# Reviewing a minibinder interface against Ant19

The target is Ant19, from Streptomyces.

Target sequence: MTDNLAAQSPSTSGDAEAAAEVVRRIWAQVLEVSPDSVDVHHSDFFEMGGYSLLALQAIGRILAEYGVDEVEAVEWEGELLNRLFENATPMTQAEFLAEKGCGTPSAANSTHV

Starting binder: PLSEEEFEEQVKEWLEETVERVRRAVSDPEIAKRIIAKAKEIAKKMMKHFKRMLAKRKAKAKKNQ

Co-folded model of the target and the binder:
Amino acid sequence: MTDNLAAQSPSTSGDAEAAAEVVRRIWAQVLEVSPDSVDVHHSDFFEMGGYSLLALQAIGRILAEYGVDEVEAVEWEGELLNRLFENATPMTQAEFLAEKGCGTPSAANSTHV
Amino acid sequence: PLSEEEFEEQVKEWLEETVERVRRAVSDPEIAKRIIAKAKEIAKKMMKHFKRMLAKRKAKAKKNQ
Repeated sequence: MTDNLAAQSPSTSGDAEAAAEVVRRIWAQVLEVSPDSVDVHHSDFFEMGGYSLLALQAIGRILAEYGVDEVEAVEWEGELLNRLFENATPMTQAEFLAEKGCGTPSAANSTHV
Repeated sequence: PLSEEEFEEQVKEWLEETVERVRRAVSDPEIAKRIIAKAKEIAKKMMKHFKRMLAKRKAKAKKNQ
């Protein structure tokens, strides 16, 4: 009946992968580069010309995508930046967001066009 | 190009704005104090990281001479 367990070892990184795409797009916006130039595993925000205040701008846009309330946003901004100082890739931010249950954006769902 | 002094001023402005956001959103003064203390620690790390970035860029420019 349930004999496909080998196929059932999916990565729990699906939430992180969804968040990484959000992060990549927003990093591209604040750094003024093509999203295709941002590698979620290897691109370093500070080596691409970023600095920590610009990172805070990106973080603010990311948290707005997830509808994080103002108090949580202030607290999460600090931790997200703190983790970037240790590893400045989009995946670092995506993993934090996934840990908080924020894989898919919860921002206002607009009607389809 | 952003000087160290200009960056420090921007960090101070960010911290002042953050304090205002916390005071507006958090009514419990003990909770607000803890969040503000964390923001002050982040500001110190931002300054430290910026100085490291400037030193790294200065070393890279010297290597290209």

Every structure and effect on binding described here comes from computed models of the complex, and none has been measured.

## Facing the target's E70 and E79

Trial 1 makes the mutation A25Y, at the end of the binder's first helix, and the predicted effect is positive. Alanine already rests against the target's E70, and tyrosine keeps that partner while offering a much broader surface. The ring probably covers more of the glutamate's aliphatic stem than a methyl group can. Elsewhere, the binder's K38 gains a salt bridge to the target's E79, while the binder's V26 leaves the target's V71. Y25 becomes part of the baseline, the best design so far, on which the next trial is built.

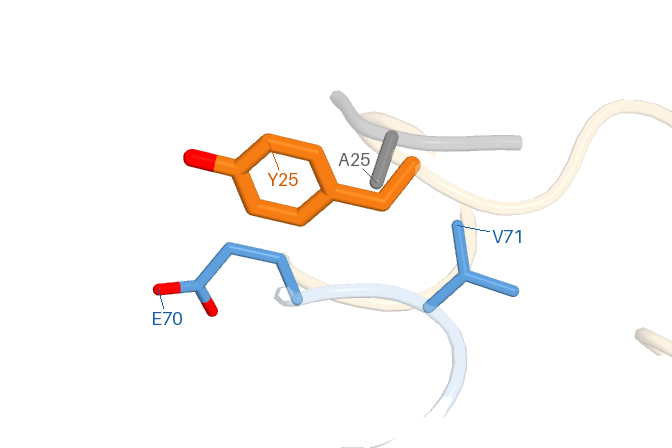
A25Y beside the target's E70 and V71, with the old side chain in gray, the new one in orange and target residues in blue. These views use one predicted model apiece and draw its polar contacts as dashes; the text goes by what most predictions agree on, which may be fewer bonds.

Trial 2 introduces K38Y in the second helix, and the modelled interface improves. The lysine's salt bridge to the target's E79 is replaced by a tyrosine that lies against G78 and E79 and hydrogen bonds to E79 and N82. The binder's I42 also settles against N82. Glycine has no side chain, so G78 leaves room for a ring to approach the target helix closely. That fit, combined with a polar hydroxyl, plausibly outweighs an exposed charge pair. Y38 is carried forward.

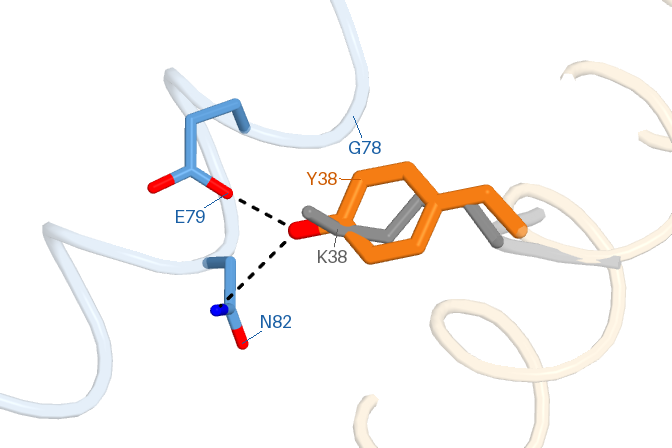
K38Y with the target's G78, E79 and N82.

## The surfaces around the target's L53 and V74

Trial 3 combines Y25R with M46L, a pair strongly disfavored by the calculation. In the baseline, Y25 covers the target's E70, and M46, in the second helix, sits among the target's S52, L53, L56 and L81. The variant has no reliable placement on the target, so there are no new contacts to interpret. This trial alone cannot divide the blame, and both mutations are dropped.

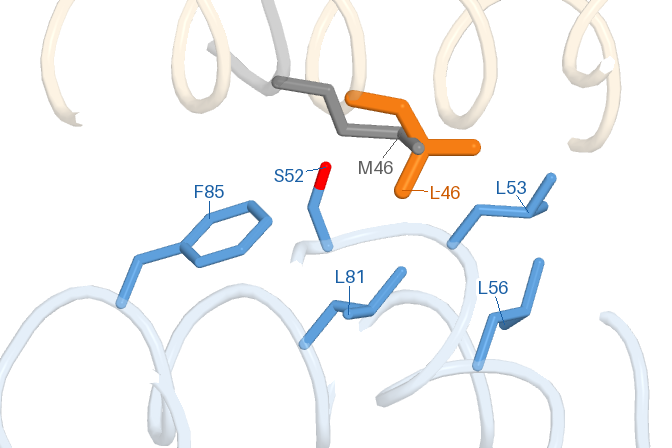
M46L with the target's S52, L53, L56, L81 and F85.

In trial 4, L2K and R21A together are expected to hurt badly. L2, in the binder's N-terminal loop, touches the target's Y51. R21, in the first helix, lies across the target's V74 and forms a salt bridge with E77. Neither replacement holds a steady contact, although the binder's P1 moves onto Y51, and the binder's W14 loses its hydrogen bond to E77. Removing an arginine that provides both packing and charge pairing is a plausible cause, but L2K may contribute too. The baseline stands.

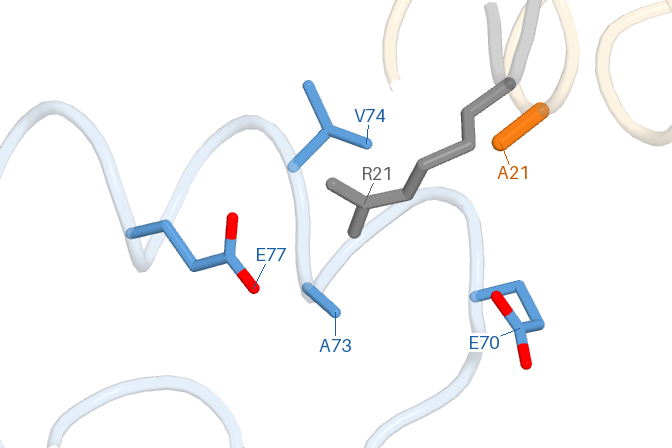
R21A with the target's E70, A73, V74 and E77.

Trial 5 tests I35L in the second helix, and the predicted effect is negative. Both isomers contact the target's V74 and E75, so the partners at this position do not explain the result. There are shifts elsewhere: the binder's W14 loses its hydrogen bond to E77, Y38 exchanges packing on E79 for a hydrogen bond to its backbone, and I42 leaves N82. Moving the side chain's branch point may slightly alter how the helix sits. Isoleucine stays.

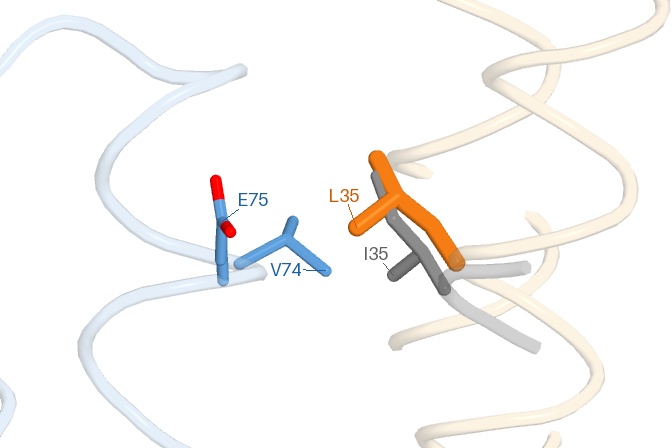
I35L with the target's V74 and E75.

With Y25R alone in trial 6, the modelled interface deteriorates sharply. Arginine forms a salt bridge with the target's E70, where tyrosine had packed. The binder's T18 and V26 pick up contacts with the target's V74 and V71, but the W14 hydrogen bond to E77 and the packing of Y38 on E79 disappear. Since tyrosine outperforms both alanine and arginine here, broad ring contact seems more valuable than a complementary charge, which must compete with water. Y25 is retained.

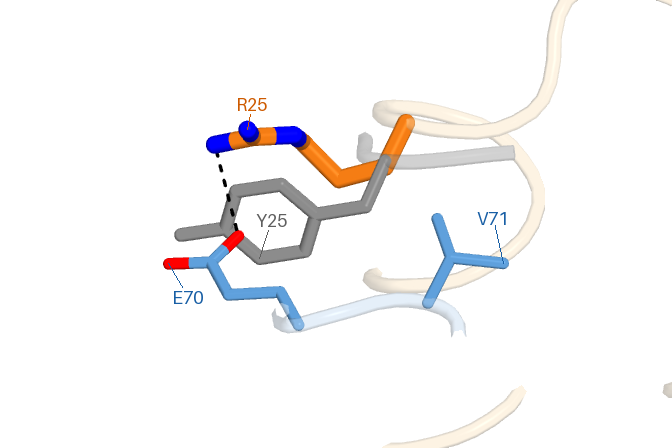
Y25R with the target's E70 and V71.

Trial 7 pairs Q10R and R21K in the first helix, and the combination is expected to hurt. Position 10 contacts the target's L53 with either side chain. Lysine at 21, however, only grazes the target's V74 and lacks the salt bridge to E77, while the binder's W14 gains packing against E77. Lysine preserves the charge but has neither arginine's reach nor its flat guanidinium group. That could account for the loss, though Q10R is not tested separately. Neither mutation is kept.

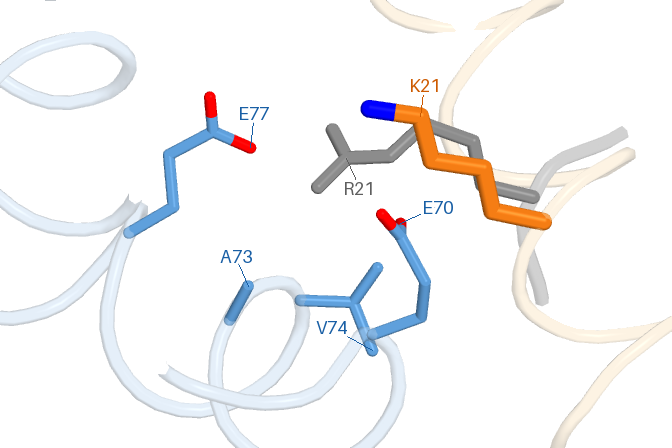
R21K with the target's E70, A73, V74 and E77.

## Position 46 and other sites along both helices

Trial 8 places P29R at the start of the second helix, with essentially no predicted effect. Neither proline nor arginine makes lasting contact with the target. The added positive charge finds no acidic partner from this position, and the baseline keeps its proline.

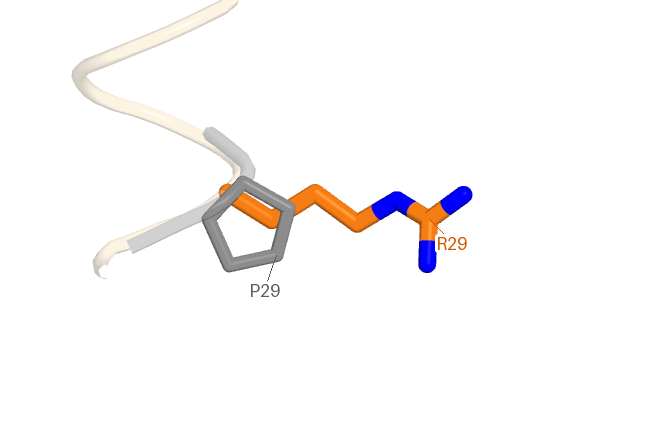
P29R, with no target residue close enough to be drawn.

Trial 9 makes M46L by itself, and the calculation strongly disfavors it. Methionine's contacts with the target's S52, L53, L56 and L81 give way to a complex with no dependable binding arrangement. Leucine is just as nonpolar, but it is shorter and branched, so this patch probably needs methionine's slender, flexible chain. Each mutation from trial 3 has now proved very costly on its own in the models. M46 stays.

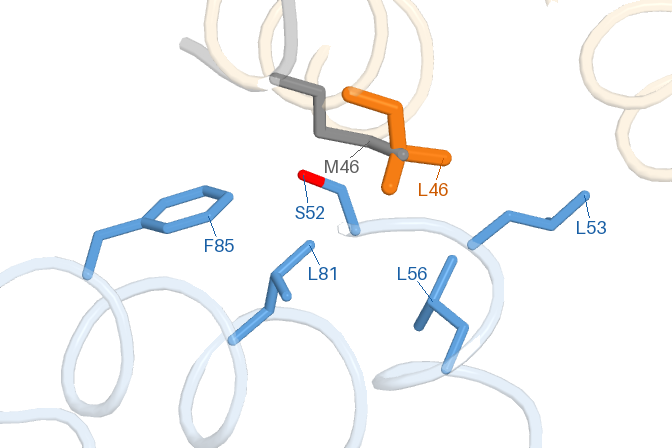
M46L with the target's S52, L53, L56, L81 and F85.

For V19I in trial 10, the modelled interface is about the same. This first-helix position has no steady contact with the target before or after, so the extra carbon has no target surface to cover. Valine remains.

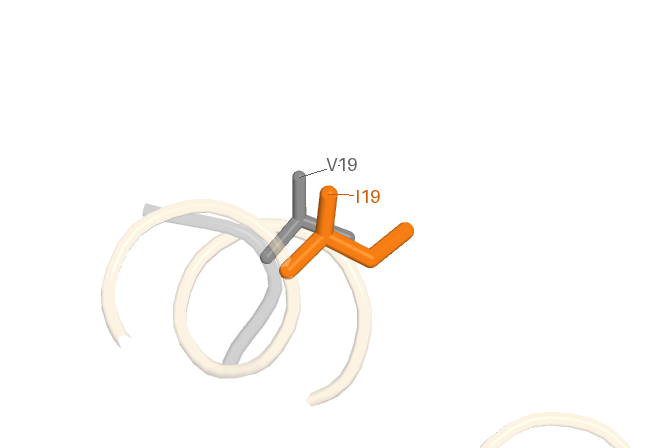
V19I, with no target residue close enough to be drawn.

Trial 11 joins W14R to M46L, and the predicted effect is strongly negative. In the baseline, the first-helix tryptophan rests on the target's L56 and hydrogen bonds to E77, while M46 touches the same leucine. With both replaced, the prediction cannot place the binder reliably. M46L does that unaided, so the trial shows only that W14R fails to rescue it. Both mutations are discarded.

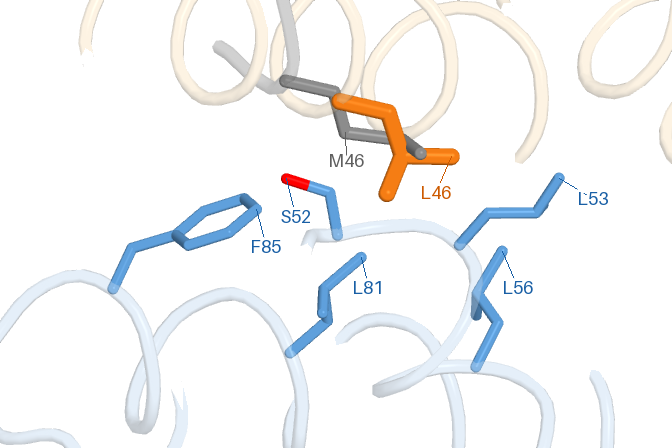
M46L, made alongside W14R, with the target's S52, L53, L56, L81 and F85.

Trial 12 tries L2N with M46R, and the pair is expected to hurt severely. The baseline has L2 against the target's Y51 and M46 in its largely nonpolar patch, whereas the variant again has no trustworthy position on the target. Arginine is long and flexible like methionine, but burying its charge among leucines would be costly. That is a likely explanation, although L2N cannot be cleared. The baseline is unchanged.

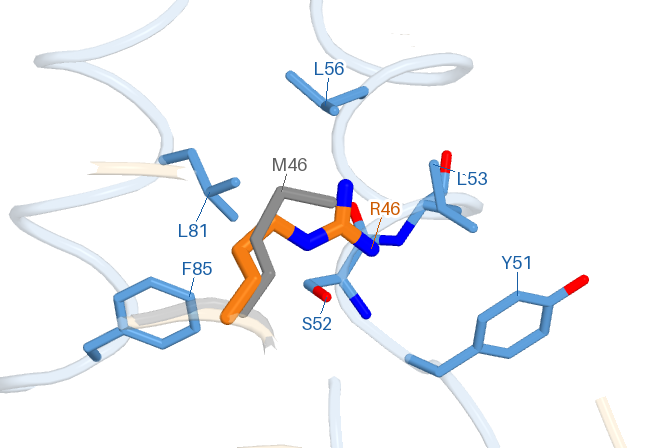
M46R, laid onto the earlier design's pose, with the target's Y51, S52, L53, L56, L81 and F85.

## The second helix and the target's E72 to N82

Trial 13 brings in I31R and F50H, both in the second helix, and the calculation favors the pair. I31 only brushes the target's E75, whereas arginine forms salt bridges with E72 and E75. F50 has no steady target contact, and histidine makes a marginal one with the target's Y51, which the binder's L2 now leaves. The arginine is the more obvious explanation, since it adds charge pairing where little packing existed to be lost. Neither mutation is isolated, however, and both enter the baseline.

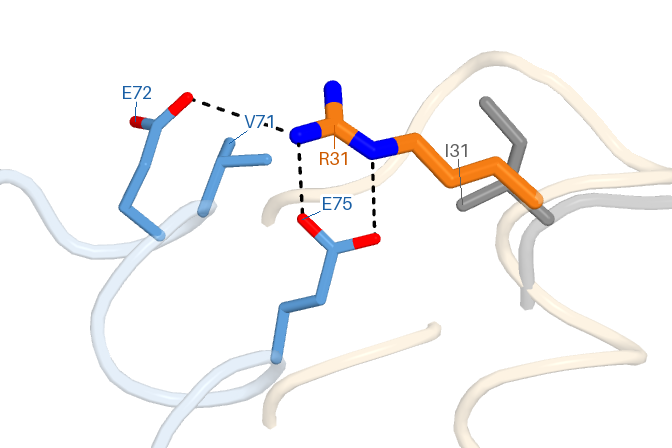
I31R with the target's V71, E72 and E75.

Trial 14 repeats I35L on this new baseline, and the modelled interface deteriorates. Leucine keeps the target's E75 but loses V74, and the binder's Y38 loses its hydrogen bond to N82. The details differ from trial 5, yet Y38 is disturbed both times. This suggests that isoleucine's shape helps seat the tyrosine one turn along the helix. I35 is kept.

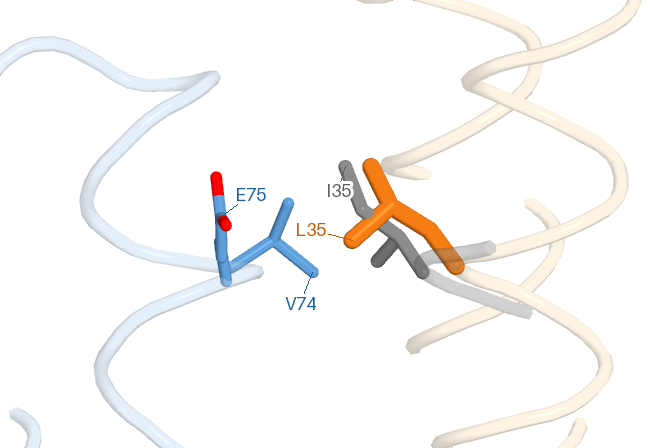
I35L with the target's V74 and E75.

In trial 15, Y38K and K45L together have a large negative predicted effect. Lysine at 38 touches the target's E75 in place of tyrosine's contacts with G78, E79 and N82. Leucine at 45, further along the same helix, rests on N82 but gives up the lysine's hydrogen bond to it and its contact with the target's F85. The binder's R21 also swings from V74 and E77 over to E70. Losing the hydrogen bonds to N82 may loosen the whole arrangement, and the pair is dropped.

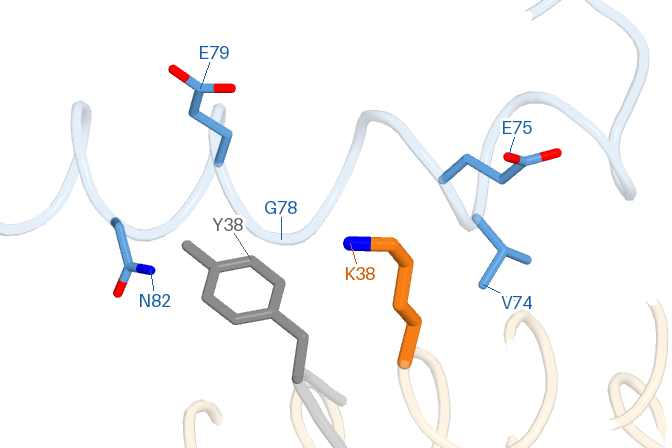
Y38K, made alongside K45L, with the target's V74, E75, G78, E79 and N82.

Trial 16 makes K44R, and the calculation is essentially indifferent. Although it adjoins K45 in the second helix, position 44 holds no steady target contact with either side chain, and the charge is conserved. Lysine stays.

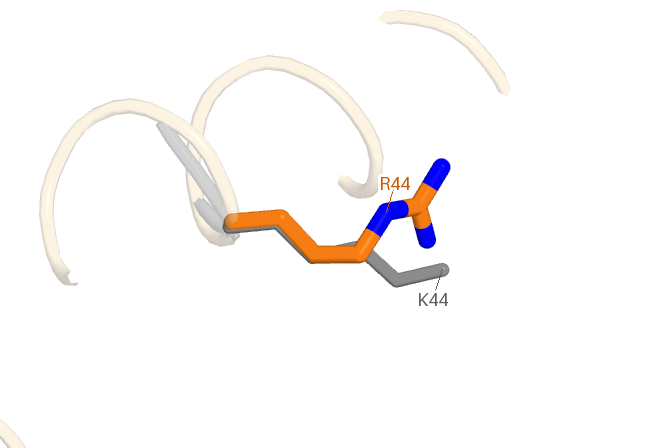
K44R, with no target residue close enough to be drawn.

Trial 17 applies Y38K alone, which is expected to hurt. Lysine restores the salt bridge to the target's E79 but gives up the ring's packing on G78 and E79 and its hydrogen bond to N82. New contacts from the binder's V26 and I42 to the target's V71 and L81 do not compensate. The result agrees with trial 2, and Y38 is retained. Because the predicted loss is smaller than in trial 15, K45L probably adds a cost of its own there.

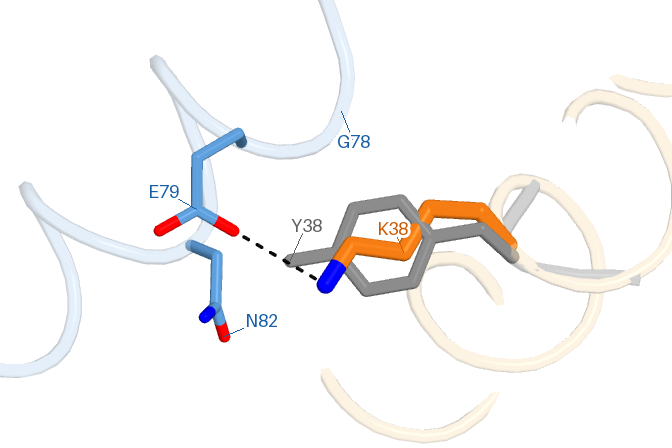
Y38K with the target's G78, E79 and N82.

## What this target wants from a binder

The best design overall is the one from trial 13, carrying A25Y, I31R, K38Y and F50H. Its predicted interface is well defined and far better than that of the starting binder.

Final binder: PLSEEEFEEQVKEWLEETVERVRRYVSDPERAKRIIAYAKEIAKKMMKHHKRMLAKRKAKAKKNQ

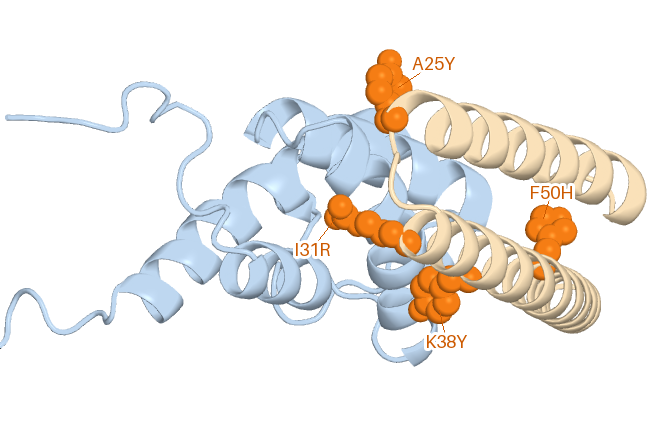
The whole final complex, with the target in pale blue, the binder in pale orange and side chains that differ from the start as orange spheres.

The predictions favor methionine at binder position 46, reaching into the patch formed by the target's S52, L53, L56, L81 and F85. Every variant that replaces it loses a reliable placement. The binder's F7, Q10, V11 and W14 cover L53 and L56, while H49, M53 and R57 meet the target's F46 and the loop after it, though none of these binder residues is tested alone.

Along the target's E70 to N82 helix, the models favor tyrosine at binder position 25 against E70, isoleucine at 35 over V74 and E75, and tyrosine at 38 over G78, hydrogen bonding to E79 and N82. With less certainty, because the evidence comes from paired mutations, they favor arginine at 21 for V74 and E77, arginine at 31 for E72 and E75, and lysine at 45 for N82 and F85.

The predictions argue against trading either tyrosine for a positive charge, even when a salt bridge forms, and against treating leucine as interchangeable with isoleucine at 35 or methionine at 46. The substitutions tried at 19, 29 and 44, which make no steady target contact, offer no computed gain. On this acidic surface, added charge looks most promising where it reaches a carboxylate without displacing good packing.